# Shaping a nanobody against a MoaD/ThiS family protein

The target is a MoaD/ThiS family protein from a Chloroflexota bacterium.

Target sequence: MQAMEATTAPTKVIYGVNELDLDLAGKSIRGIWKVLEQVLNIPRDAAVSVNGDRVQDDYVVRPGDEIEFQKQAGVKGRSA

Starting nanobody, numbered sequentially along the chain: QVQLQESGGGLVQPGGSLRLSCAASGSISSILLVGWYRQPPGKQREWVATIFSLGNLFYADSVKGRFAISRDNAKNTVYLQMNDLKPEDTAVYYCNAADVDSSSWGQGTQVTVSS

Backbone model:
Amino acid sequence: MQAMEATTAPTKVIYGVNELDLDLAGKSIRGIWKVLEQVLNIPRDAAVSVNGDRVQDDYVVRPGDEIEFQKQAGVKGRSA
Amino acid sequence: QVQLQESGGGLVQPGGSLRLSCAASGSISSILLVGWYRQPPGKQREWVATIFSLGNLFYADSVKGRFAISRDNAKNTVYLQMNDLKPEDTAVYYCNAADVDSSSWGQGTQVTVSS
Repeated sequence: MQAMEATTAPTKVIYGVNELDLDLAGKSIRGIWKVLEQVLNIPRDAAVSVNGDRVQDDYVVRPGDEIEFQKQAGVKGRSA
Repeated sequence: QVQLQESGGGLVQPGGSLRLSCAASGSISSILLVGWYRQPPGKQREWVATIFSLGNLFYADSVKGRFAISRDNAKNTVYLQMNDLKPEDTAVYYCNAADVDSSSWGQGTQVTVSS
């Protein structure tokens, strides 16, 4: 696969055991959360990060982004 | 926005099967997801099943192993095959087509499972 097509790469959504390749470039985190929360059973107080960095819900997703939802930080966090 | 029309509901005995259809007025192949919801008598609407544009399938625990969602892009139609129906499956079933900033709902189709 050619790196020259990176700008068309699908985005990825990760929550727990779920990993989905979706076409979400250009969409905000808030909109993505709203449409996915019930289907993936995402807690209302979950944290969200993109490519490992915490983001605000107005972040606009770019091609190839990995979006991860995580359970509330106070519960046995994955600190290592 | 696409317009959605559900069909295939009806009266069925426990243990029976029905196939619901959700016909869309336009292309559904690029819509992020299409899902089925149901509203039992006197209760809140609850999620049943979803198919994503790239084919991933998700089901509520109460219907896993009994219901199957599928899509026919050429017909712009999503199906819900419901097997081993139980009285608690009695509800109005709604189809929803959603993208991040938009969603459309059908009018609903009644499914009644006689006890």

Every structure and effect on binding here comes from a model's prediction, not a measurement.

## CDR1 and the start of CDR2

The first variant changes Ile31→Val in the binder's CDR1, and predicted binding stays about the same. Neither side chain makes a lasting contact with the target, so the missing methyl group probably has little to disturb. The starting design remains the current lead.

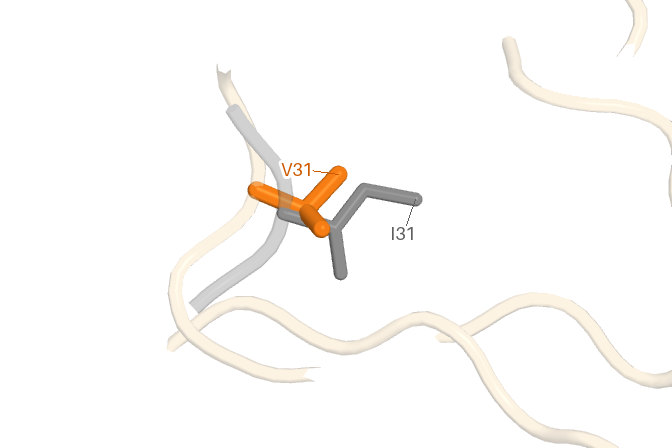
Ile31→Val, with the old side chain in gray and the new in orange; target residues, blue in other close-ups, are too distant to appear. Dashes in these pictures mark polar contacts in a single prediction; the text counts only contacts that most of the models share.

Thr50→Tyr, in CDR2, is predicted to weaken binding. Threonine rests against Val39 on the target's helix, whereas tyrosine only grazes the neighboring Gln38. The binder gains contacts elsewhere, including a salt bridge from Asp99 to target Lys27, but its Leu32, Trp47 and Phe52 lose target Leu22, Gln38 and Val39, respectively. The ring seems too large to fit without shifting its neighbors.

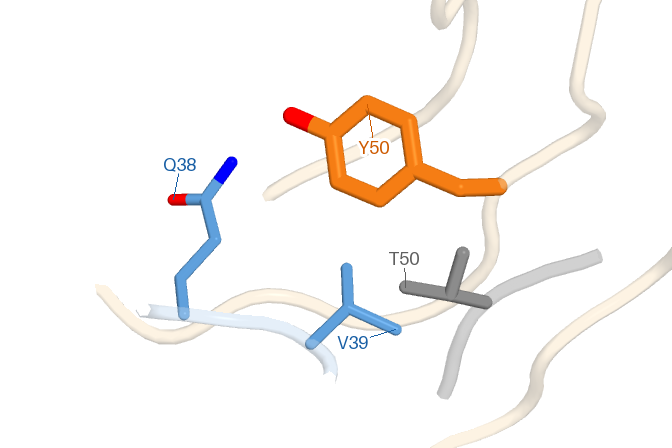
Thr50→Tyr beside target Gln38 and Val39.

Back in CDR1, Leu32→Tyr is expected to reduce affinity. Leucine sits in a nonpolar patch formed by target Leu22, Leu24 and Val35. With tyrosine, the model cannot place the binder reliably, so a poor fit for the bigger ring is only a guess.

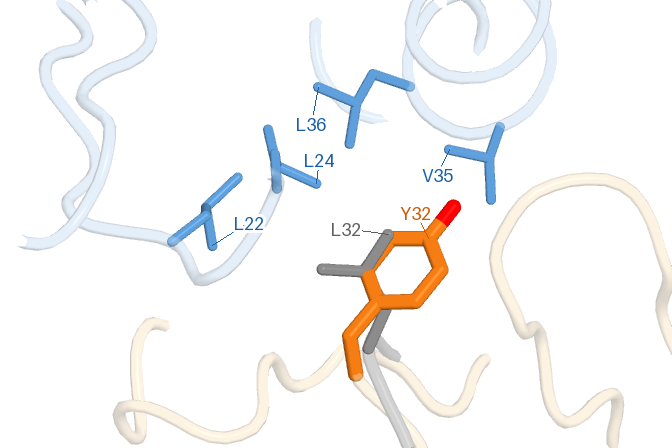
Leu32→Tyr, overlaid on the earlier design's pose, with target Leu22, Leu24, Val35 and Leu36.

Leu32→Glu makes the nanobody less likely to bind, by the model. Its placement is again uncertain, though burying a negative charge among those oily target side chains would plausibly be costly. The binder keeps Leu32.

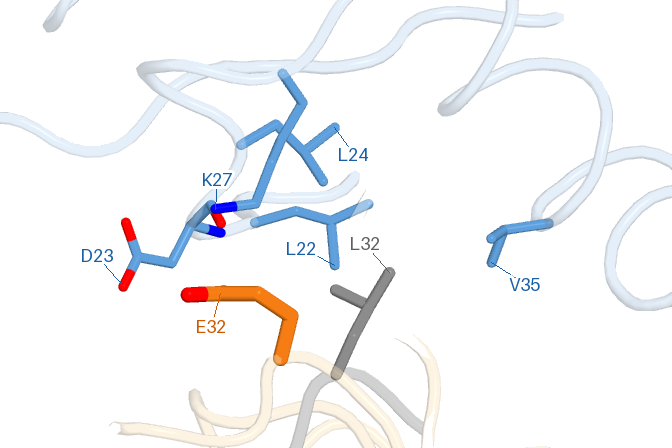
Leu32→Glu among target Leu22, Asp23, Leu24, Lys27 and Val35.

## CDR2 along the target's strand and helix

Leu54→Ala is predicted to strengthen binding and becomes the current lead. Leucine lies against Asp21 on the target's strand, while alanine only brushes that residue and the adjacent Leu22. A greasy side chain is a poor partner for a carboxylate, so trimming it may leave the aspartate better exposed to water.

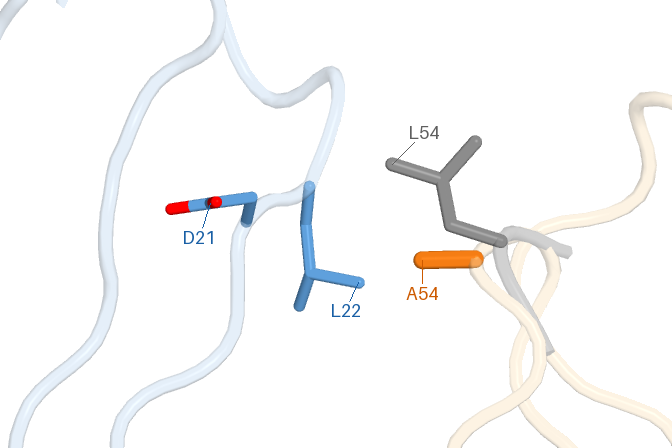
Leu54→Ala next to target Asp21 and Leu22.

Phe58→Asn is expected to enhance affinity, and it joins Ala54 in the current lead. Phenylalanine spreads across target Asn18, Leu20, Val39 and Leu40. Asparagine trades that coverage for a hydrogen bond to the backbone of target Val39, and a polar group may suit this end of the helix better than a ring. Meanwhile, binder Leu33 picks up target Val39, and binder Phe52 exchanges target Leu36 for Leu40.

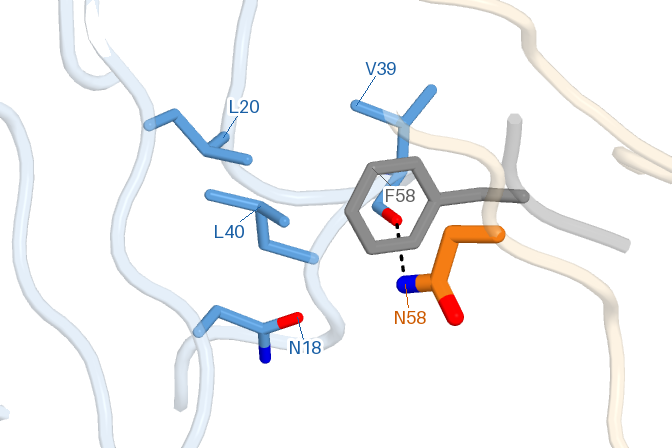
Phe58→Asn with target Asn18, Leu20, Val39 and Leu40.

## Where CDR1 and CDR2 meet

With Leu33→Phe, predicted binding falls sharply. Leucine contacts target Val35 and Val39, and phenylalanine keeps both while adding Leu36. The contacts alone do not explain the drop.

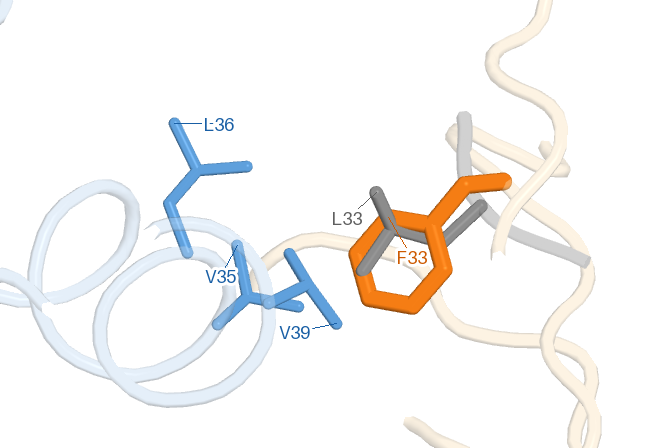
Leu33→Phe against target Val35, Leu36 and Val39.

Ser53→Val is predicted to weaken binding. Either residue only skims target Leu22, but binder Leu33 loses its contact with target Val35. The branched side chain may act indirectly, by nudging the neighboring loop.

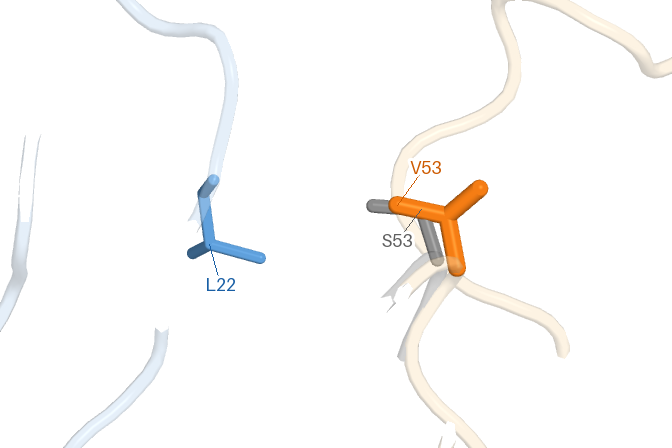
Ser53→Val near target Leu22.

Changing Phe52→Met lowers the expected affinity. The ring bridges target Leu20 and Leu22 on the strand and Val39 and Leu40 on the helix. Methionine no longer reaches Leu40, although binder Asn58 now nestles against target Val39. A slim, flexible chain probably fills this broad nonpolar space less well.

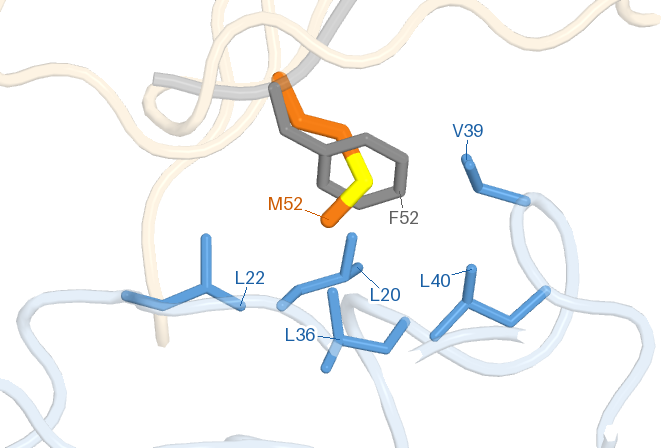
Phe52→Met amid target Leu20, Leu22, Leu36, Val39 and Leu40.

The Asn58→Val variant is less likely to bind, by the model. Valine's side chain cannot hydrogen-bond to the backbone of target Val39 and makes only glancing contact with it and with Asn18, Leu20 and Leu40. This suggests that asparagine offers more than small size, and it stays in the current lead.

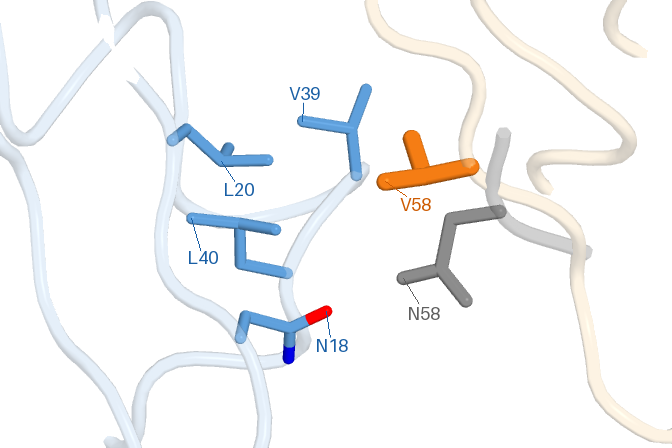
Asn58→Val with target Asn18, Leu20, Val39 and Leu40.

Together, Ile31→Tyr, Leu33→Tyr and Ser53→Val are predicted to strengthen binding, and all three enter the current lead. Binder Tyr31 has no consistent target contact, and Val53 still only skims target Leu22. Binder Tyr33 lies against target Val35, Leu36 and Val39, as phenylalanine did, but adds a hydrogen bond to the Val35 backbone.

That bond is an appealing explanation, since a hydroxyl is all that separates tyrosine from phenylalanine, and Val53 was unfavorable alone. Still, the changes arrive together, so none can take sole credit.

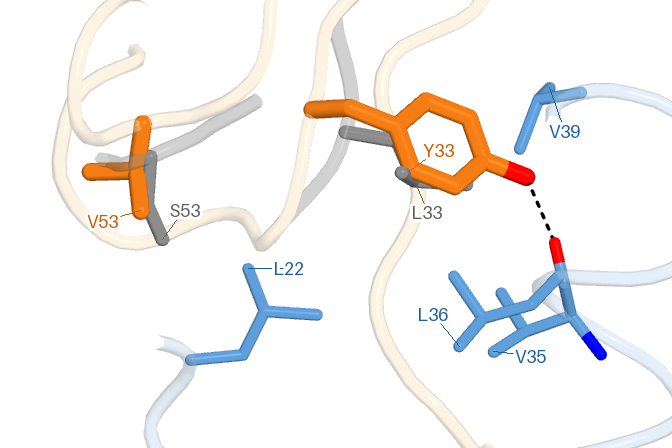
Leu33→Tyr and Ser53→Val with target Leu22, Val35, Leu36 and Val39.

## CDR3 and CDR1 around the helix

In CDR3, Val100→Ile is expected to reduce affinity. Valine meets target Lys27, Gly31 and Ile32, where a loop leads into the helix. Isoleucine keeps these and extends to target Leu24 and Val35. The added contacts give no clear reason for the loss, though the extra methyl group may crowd a snug site.

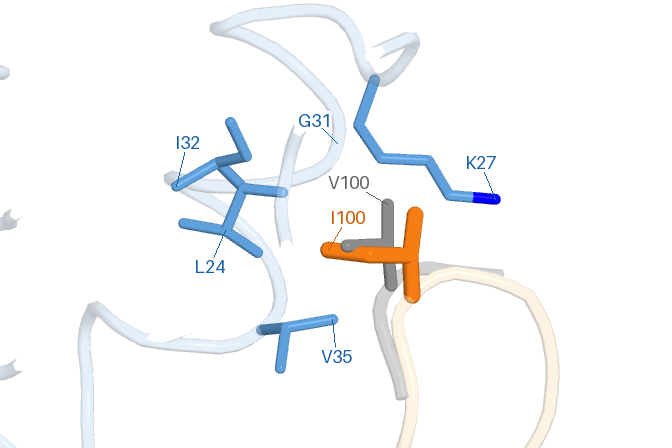
Val100→Ile with target Leu24, Lys27, Gly31, Ile32 and Val35.

Combining Leu32→Arg, Tyr33→Leu and Asp99→Tyr makes binding far less likely, by the model, which finds no dependable arrangement for the complex. Arginine brings charge to a position facing target Leu22 and Leu24, leucine lacks the hydroxyl for the bond to target Val35, and tyrosine adds bulk where aspartate only grazed that valine. Any of these could contribute.

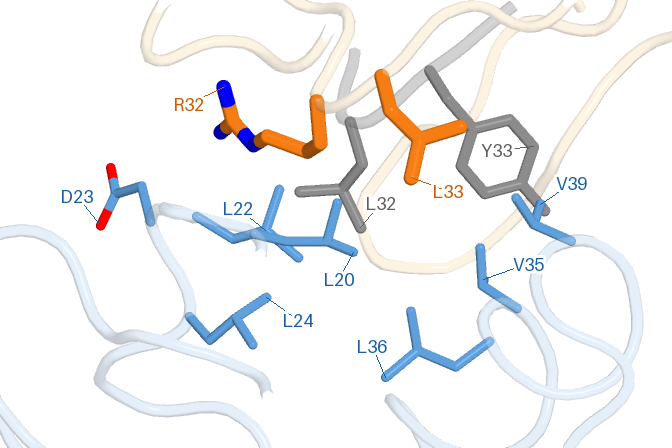
Leu32→Arg and Tyr33→Leu with target residues including Leu22, Leu24, Val35 and Val39.

On its own, Tyr33→Lys is predicted to weaken binding greatly. Lysine still lies along target Val35 and Val39 but loses the backbone hydrogen bond and the contact with target Leu36, which binder Phe52 picks up. The missing ring and bond, plus a charge in nonpolar surroundings, are the likely costs.

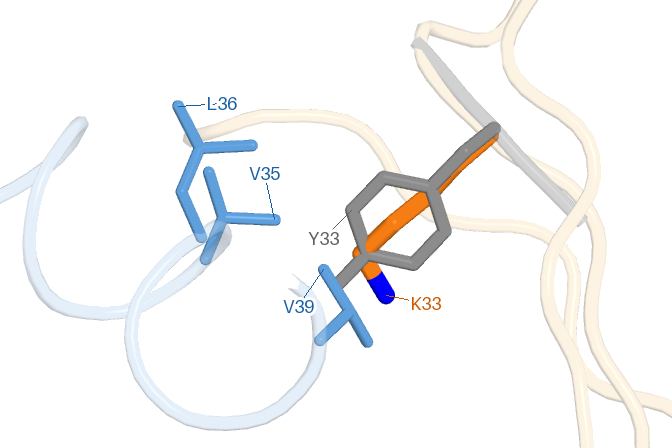
Tyr33→Lys beside target Val35, Leu36 and Val39.

## Across the binding face

Expected affinity drops steeply with Leu32→Val, Asn56→Leu and Asp99→Gly. The shorter Val32 keeps target Leu22 but loses Leu24, and target Leu36 passes from binder Tyr33 to Phe52. Binder position 56 still contacts target Leu20, and position 99 still hardly reaches target Val35. Thinner packing or a floppier CDR3 could be responsible, but this variant cannot separate the changes.

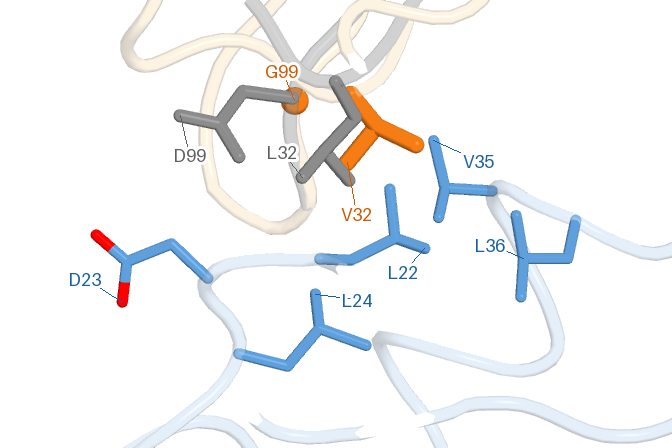
Leu32→Val and Asp99→Gly with target Leu22, Asp23, Leu24, Val35 and Leu36.

Asn58→Trp brings a large predicted loss of binding. Tryptophan covers target Asn18, Leu20 and Leu40 but gives up the hydrogen bond to the Val39 backbone. Binder Leu32 also loses target Leu22, and binder Phe52 loses target Leu40, suggesting that the bulky ring unsettles the wider interface.

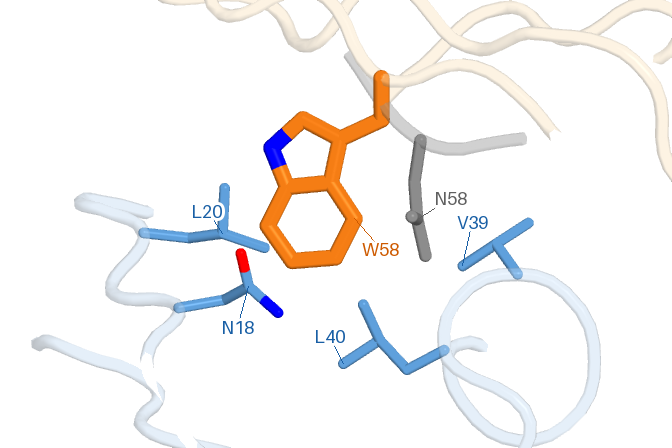
Asn58→Trp with target Asn18, Leu20, Val39 and Leu40.

A variant carrying Tyr31→Val, Tyr33→Lys and Ala54→Leu is expected to bind far more weakly, so the current lead stands. The modelled complex is too uncertain to read contacts from. The result does fit earlier predictions against Lys33 and for alanine over leucine at 54, though each change's share is unknown.

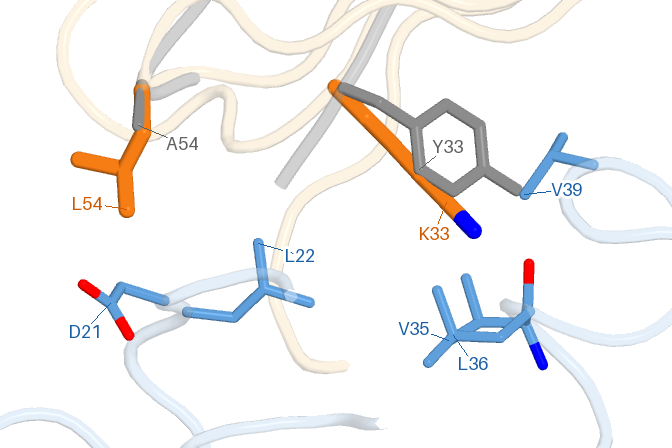
Ala54→Leu and Tyr33→Lys, overlaid on the earlier design's pose, with target Asp21, Leu22, Val35, Leu36 and Val39.

## The whole interface

The best design carries Ile31→Tyr, Leu33→Tyr, Ser53→Val, Leu54→Ala and Phe58→Asn. It is predicted to bind far better than the starting nanobody, and the model is confident in its interface.

Final sequence: QVQLQESGGGLVQPGGSLRLSCAASGSISSYLYVGWYRQPPGKQREWVATIFVAGNLNYADSVKGRFAISRDNAKNTVYLQMNDLKPEDTAVYYCNAADVDSSSWGQGTQVTVSS

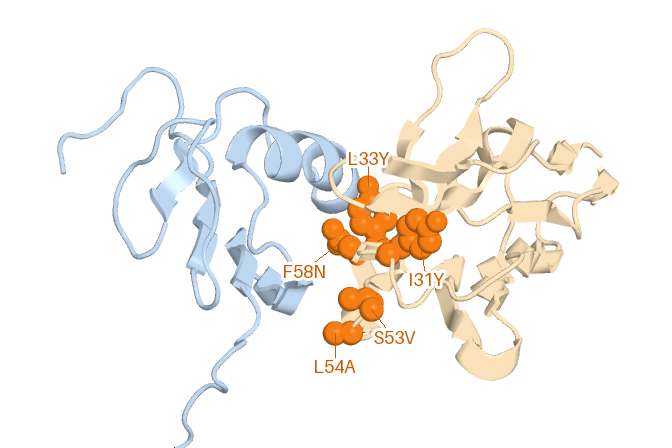
The final complex, with the target in pale blue, the binder in pale orange and side chains that differ from the start as orange spheres.

The predictions favor a binder that covers this target's nonpolar strand and helix with closely fitted side chains. That means leucine at 32 against target Leu22 and Leu24, phenylalanine at 52 against target Leu20, Val39 and Leu40, a small threonine at 50 on target Val39, and valine at 100 by the start of the helix. Binder Trp47 and Asn56 complete the surface, though neither is varied alone.

They also favor hydrogen bonds to the helix backbone, from asparagine at 58 to target Val39 and from tyrosine at 33 to target Val35, the latter in a design that also carries Tyr31 and Val53. At 54, beside target Asp21, alanine is preferred to leucine.

The changes to avoid are charge at 32 or 33, large rings at 32, 50 or 58, and phenylalanine at 33. Extra contact alone is a poor guide here: the model tends to prefer a side chain whose size and polarity match its particular spot.